Replacements in an antibody Fv against a UPF0342 protein

The target is the UPF0342 protein GCM10011391_23900 from Bacilli. All structures and binding effects described here are computed predictions; none has been measured.

Target sequence: MANLYDIAYSLEKAIRESNEYGALKTAHEAIEKDESAKQLFDSFRELQMSLQQKQMQGEQLSEDEANQANQQFQLVQQHPTISKLLVAEQHMSTVLSDVNKIIAQPLEELYTAADDNSVN

Starting Fv: VH: QVQLVQSGAEVKKPGSSVKVSCKASGGIFSDLNISWVRQAPGQGLEWMGGIIVIDGTTNYAQKFQGRVTITADESTSTAYMELSSLRSEDTAVYYCARLFYLFQVKGFFDVWGQGTMVTVSS VL: QSVLTQPPSVSGAPGQRVTISCTGGNSYLGFDGTIHWYQQLPGAAPKLLIYGGSVRLSGVPDRFSGSQSGTSASLAITGLQADDEADYYCQSGDGSGRTQFFGGGTQLTVL

A model of the two together, with the target as the first chain:
Amino acid sequence: MANLYDIAYSLEKAIRESNEYGALKTAHEAIEKDESAKQLFDSFRELQMSLQQKQMQGEQLSEDEANQANQQFQLVQQHPTISKLLVAEQHMSTVLSDVNKIIAQPLEELYTAADDNSVN
Amino acid sequence: QVQLVQSGAEVKKPGSSVKVSCKASGGIFSDLNISWVRQAPGQGLEWMGGIIVIDGTTNYAQKFQGRVTITADESTSTAYMELSSLRSEDTAVYYCARLFYLFQVKGFFDVWGQGTMVTVSS
Amino acid sequence: QSVLTQPPSVSGAPGQRVTISCTGGNSYLGFDGTIHWYQQLPGAAPKLLIYGGSVRLSGVPDRFSGSQSGTSASLAITGLQADDEADYYCQSGDGSGRTQFFGGGTQLTVL
């Protein structure tokens, strides 16, 4: 009998051993070696999390927050070390999205099949 | 700042192929994520696919899978989109655009090329 | 069909406020829920206006604003001007950068 949580921990181990996770970890280490890059990235990440939280709550961004986001966006996109981290994050996000689609497949099939049967 | 400049307009016959170039400047080319977006006359924007230059990872819209090939040449800082088996409905303006991806707010296109008109006619 | 639904057209008089909606589909289909907005003037390439639902890009007039709640987003333009007459697109993706998609576009006419 397969234990669902044992299988989930096997997946966690596979993610930790993946090339995508390794690249992300290496990119984080590169930022940690550069104090100015770390300060910029931490500030940028904190702002992006605040924006995401406001979006989920239906709140509007203040003018000062928008100006700060635009300034940090310009600085981050020009920073070679941070840019490499952003690419590594995208690759890791792709892996997580693919895994999530696989895990969610039974639920998607249930809801999609129900919709098809109920339409004329 | 990153700038994208595309190759000139092309006139093609049905059944042939077209290869459009997109030269990048003002940034680190290997860090770019370049997409191709087309727009038929009087129609909306349609994402075709993209490439993550640093490792060559490509993704294509299902509609174009098998007909589109996206490549990048780091030595010339140029991305390419090749569309094969052309039909009259492939007549469109083809744009390259940089996808800027952030884990929290996901991807958006902050820099666009000027567009390349491809006309498919007999 | 587009995963993102926009009205095909909206109109307003100079000085008025208009709103363009963008509604996403079922998140089980890979929609990431984050909406970005573009302006396309006649004969021009699209131009990013707003990313992350509400962050206005530098150089975009403050009479353009974006808001988003869940899978519903809105672009508002106040103090409408003749040169705002353009097509407007929302865009999102599947959350991984693997797939991107645009709304069908909204033609704004200034009367």

Binder residues carry H: (heavy chain) or L: (light chain), numbered sequentially along each chain; unprefixed residues belong to the target. The Fv lies across a mostly helical surface. In CDR-H3, H:Phe100, H:Leu102 and H:Phe108 cover a hydrophobic patch formed by Phe44, Phe73 and Leu86. Around it, H:Asn33, H:Asp55 and H:Arg98 hydrogen-bond to Gln90, His91 and Gln77, respectively. The light chain reaches Gln55, Asn70 and the stretch from Ser93 to Glu108. Each trial modifies the best design so far, the parent sequence.

Trial 1. L:Y28S + L:L29K is predicted to be neutral. These CDR-L1 positions give up their packing on Leu107 and Glu108, with the lysine only grazing Glu108 and Thr112. L:Asp94 also loses its salt bridge to Lys101, while L:Ser96 gains a backbone hydrogen bond to Ser97. This edge seems tolerant. The starting design remains the parent sequence.

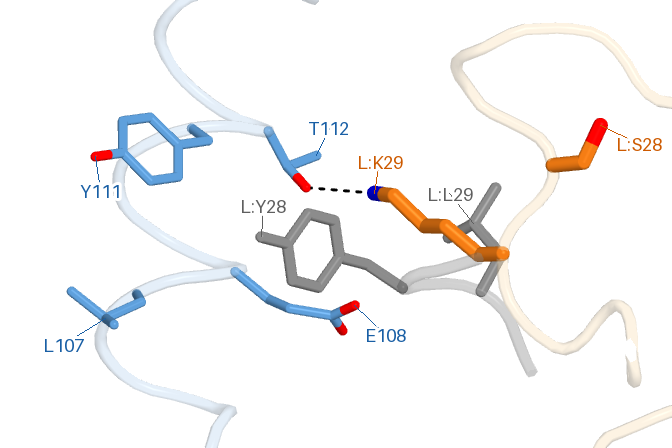
L:Y28S + L:L29K near Leu107 and Glu108, with old side chains gray, new ones orange and target residues blue. Here and below, any dashes link polar atoms that lie close in one sampled model; only those that persist from model to model count as bonds in the text.

Trial 2. H:D55G + H:D110N is inferior by the score and is dropped. In the parent sequence, H:Asp55 in CDR-H2 hydrogen-bonds to His91, and H:Asp110 in CDR-H3 rests against Phe73. The variant cannot be placed reliably on the target, so its contacts offer no explanation, and neither replacement can be singled out.

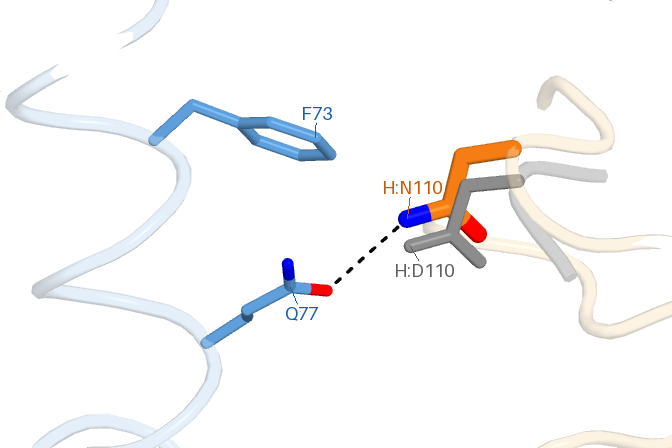
H:D110N beside Phe73 and Gln77.

Trial 3. For L:Y28F + L:S58G, the prediction is essentially unchanged. Without its hydroxyl, the CDR-L1 ring lies against Ala104 instead of Leu107. In CDR-L2, glycine stays as marginal to Asn70 as serine was. Neither is kept.

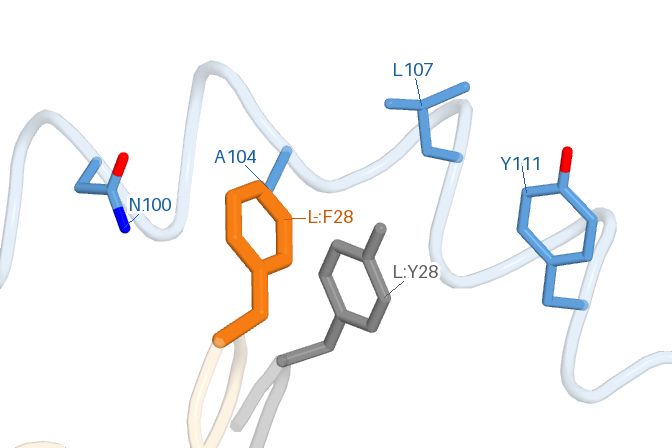
L:Y28F near Ala104 and Leu107.

Trial 4. H:R98K + L:L57F is expected neither to help nor to hurt. At the base of CDR-H3, lysine preserves the hydrogen bond to Gln77, suggesting that either long donor serves. In CDR-L2, phenylalanine, like leucine, only skims Asn70. The parent sequence stands.

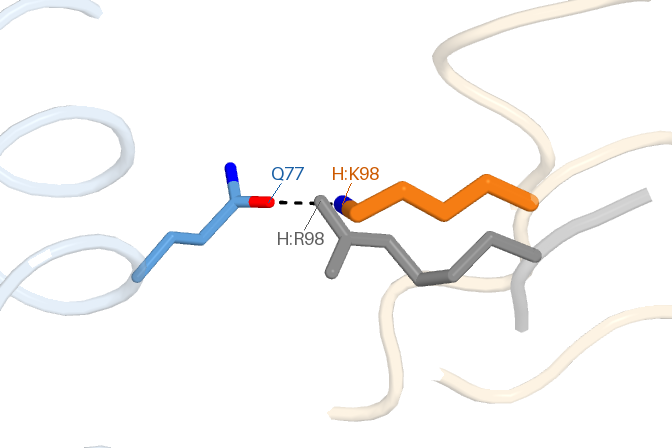
H:R98K with Gln77.

Trial 5. H:D31N + H:F103V is predicted to be beneficial. In CDR-H1, asparagine keeps the packing on Ser83 and adds a hydrogen bond; its amide can donate as well as accept, unlike a carboxylate. The smaller valine in CDR-H3 retains Glu89 but leaves Ser93. Elsewhere, L:Gly95 and L:Ser96 gain backbone hydrogen bonds to Ser97, and the L:Asp94 salt bridge to Lys101 disappears. The credit cannot be divided, and both replacements enter the parent sequence.

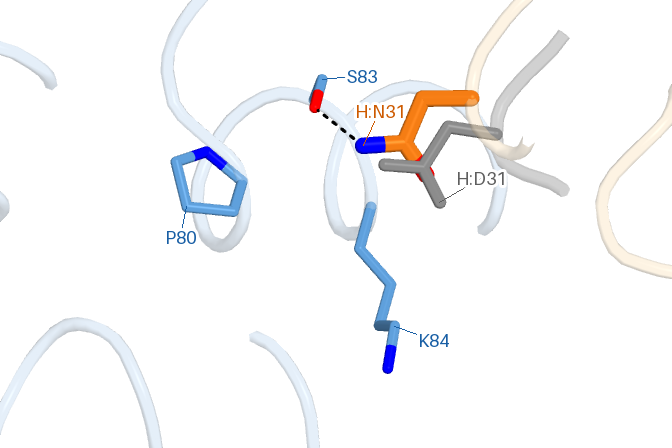
H:D31N beside Pro80, Ser83 and Lys84.

Trial 6. H:N33F + H:F100I is expected to hurt. Phenylalanine in CDR-H1 packs against Val87 and Gln90 but cannot make the former hydrogen bond to Gln90. Isoleucine in CDR-H3 holds Phe73 and Gln77 yet loses Leu86, and may fill the hydrophobic patch less well than a ring. Either change could be responsible, and both are discarded.

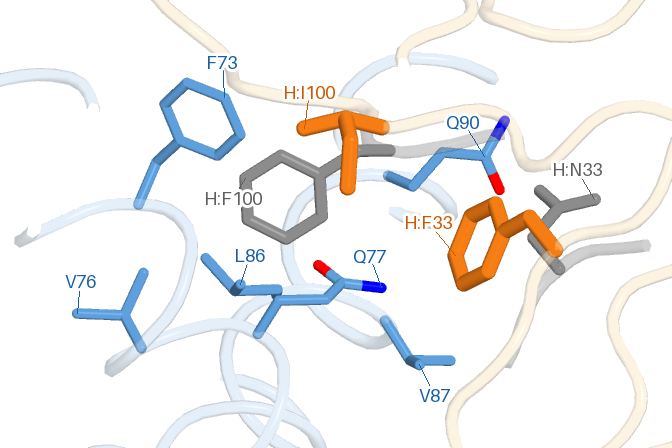
H:N33F + H:F100I among Phe73, Gln77, Leu86, Val87 and Gln90.

Trial 7. The score hardly responds to H:Q104H + L:N26E. The CDR-H3 glutamine hydrogen-bonds to Arg45 and lies against Gln48 and Gln52, whereas histidine merely brushes Gln52. L:Asn26 in CDR-L1 has no lasting contact, and glutamate brings a like charge near Asp115. The contacts do not explain why this costs so little. The pair is not retained.

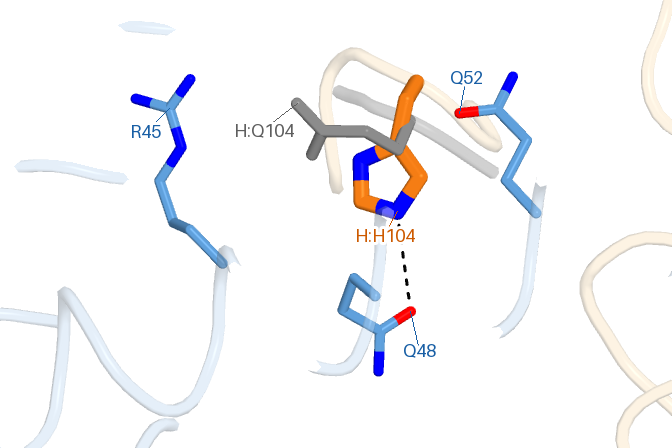
H:Q104H near Arg45, Gln48 and Gln52.

Trial 8. L:T34P + L:S96P is predicted to be deleterious. Position 34 in CDR-L1 remains at the fringe of Gln55. In CDR-L3, proline keeps the backbone hydrogen bond to Thr94 but only packs against Ser97, to which both L:Ser96 and L:Gly95 had been bonded. Proline lacks an amide hydrogen and restricts the backbone, which may disturb this loop. The parent sequence is unchanged.

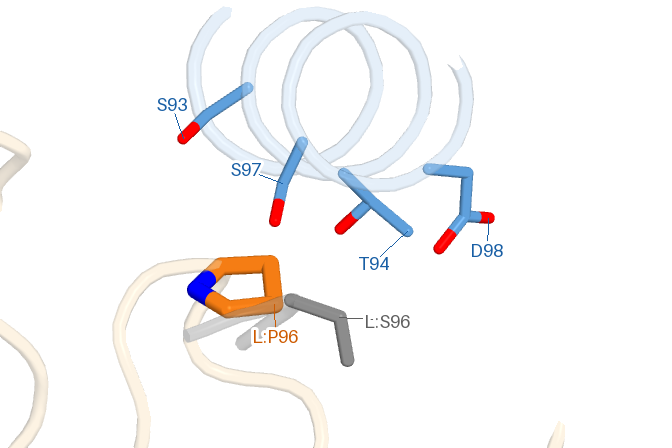
L:S96P beside Thr94 and Ser97.

Trial 9. L:T34P alone is predicted to be neutral and is not adopted. The proline now sits against Gln55, which threonine scarcely reaches. This points to L:S96P, alone or in combination, as the source of the previous penalty.

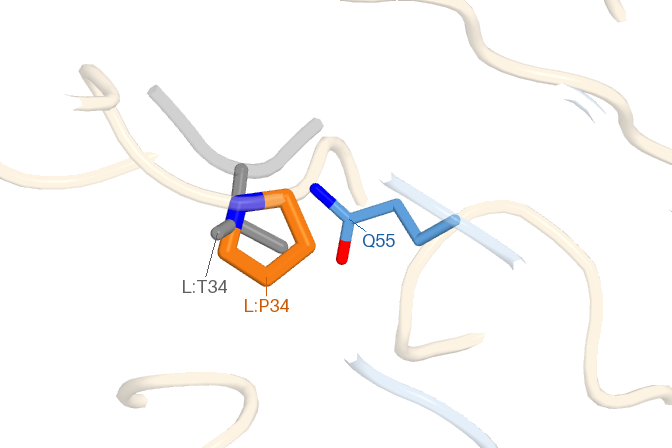
L:T34P with Gln55.

Trial 10. With H:G26V + H:N33S, both in CDR-H1, the score stays about level. Position 26 makes no consistent target contact either way. The shorter serine hardly reaches Gln90, so that hydrogen bond appears dispensable, and its loss alone is unlikely to explain trial 6. Neither replacement is carried forward.

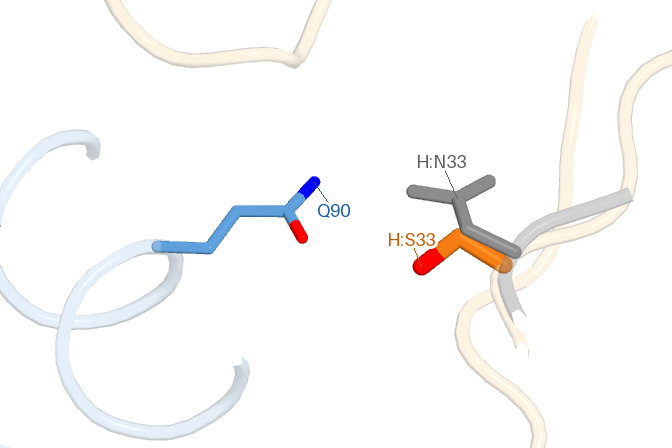
H:N33S near Gln90.

Trial 11. H:Y101R is inferior by the score and is set aside. Both CDR-H3 side chains lie against Gln90, but only tyrosine hydrogen-bonds to Ser93. A flexible, charged chain may suit this spot less well than a flat, neutral ring.

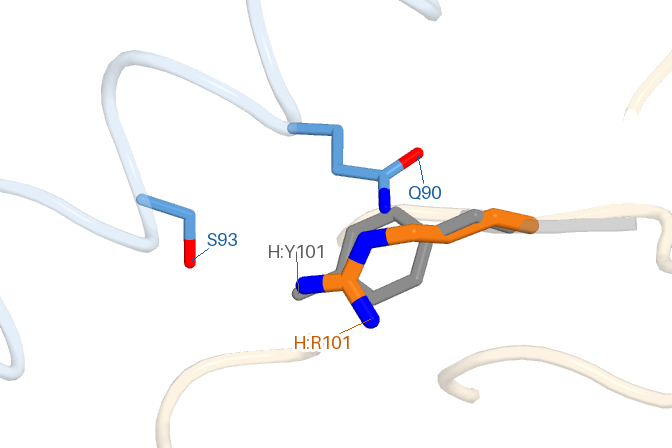
H:Y101R with Gln90 and Ser93.

Trial 12. H:V105Y makes no clear predicted difference and is not kept. Tyrosine in CDR-H3 hydrogen-bonds to Gln48, which valine only grazes, but H:Gln104 loses its packing there. H:Tyr101 also loses its bond to Ser93, hinting that the arginine penalty involves more than that bond.

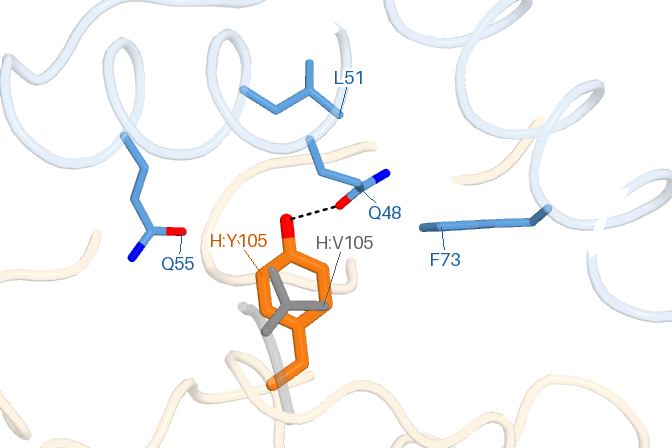
H:V105Y near Gln48, Leu51, Gln55 and Phe73.

Trial 13. H:I54D is expected to help. Isoleucine in CDR-H2 simply rests on Lys84, whereas aspartate forms a salt bridge with it and also touches Val87. Charge pairing is the likely benefit, even though neighboring H:Asp55 loses its hydrogen bond to His91. The replacement joins the parent sequence.

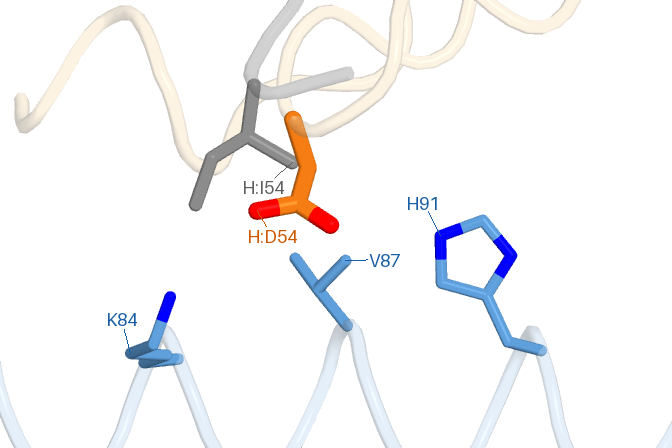
H:I54D with Lys84, Val87 and His91.

Trial 14. H:N33Q + H:L102N is superior by the score, and both are adopted. The longer glutamine preserves the hydrogen bond to Gln90, while asparagine in CDR-H3 keeps Phe44 but gives up Leu86. H:Asp55 regains its bond to His91, H:Thr57 settles against His91 and H:Ile52 against Val87, but H:Asn31 loses its bond to Ser83. Better seating of CDR-H2 may contribute, though neither replacement is tested alone.

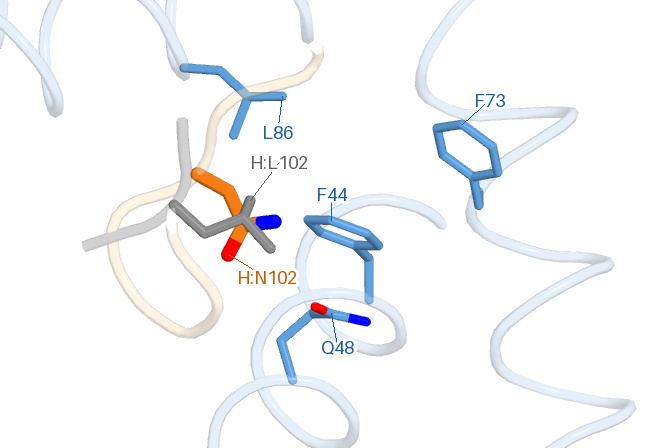
H:L102N among Phe44, Gln48, Phe73 and Leu86.

The best design carries H:D31N + H:N33Q + H:I54D + H:L102N + H:F103V. It is far superior to the start by the score, and its interface is modelled with confidence.

Final Fv: VH: QVQLVQSGAEVKKPGSSVKVSCKASGGIFSNLQISWVRQAPGQGLEWMGGIIVDDGTTNYAQKFQGRVTITADESTSTAYMELSSLRSEDTAVYYCARLFYNVQVKGFFDVWGQGTMVTVSS VL: QSVLTQPPSVSGAPGQRVTISCTGGNSYLGFDGTIHWYQQLPGAAPKLLIYGGSVRLSGVPDRFSGSQSGTSASLAITGLQADDEADYYCQSGDGSGRTQFFGGGTQLTVL

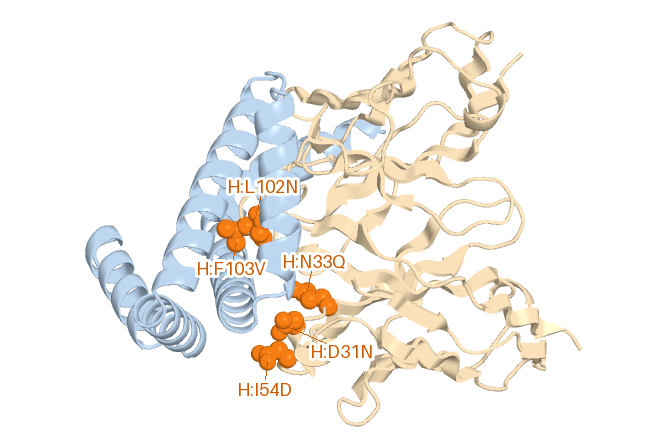
The final complex, with the target pale blue, the binder pale orange and side chains that differ from the start as orange spheres.

For this target, the predictions favor an aromatic center with a polar rim. H:Phe100 spans Phe44, Phe73, Val76, Gln77 and Leu86, with H:Phe108 also on Phe73, and H:Tyr101 lies against Gln90. The clearest single gain is an acid at H:54, facing Lys84. A long donor at H:98 serves Gln77, and H:Asp55 meets His91. Amides at H:31, H:33 and H:102 and valine at H:103 are favored, though only as tested in pairs. CDR-L3 contributes backbone hydrogen bonds to Thr94 and Ser97 and a salt bridge from L:Arg98 to Asp98, while the CDR-L1 edge tolerates variation. The predictions disfavor arginine at H:101, probably proline at L:96, and the combinations H:D55G + H:D110N and H:N33F + H:F100I.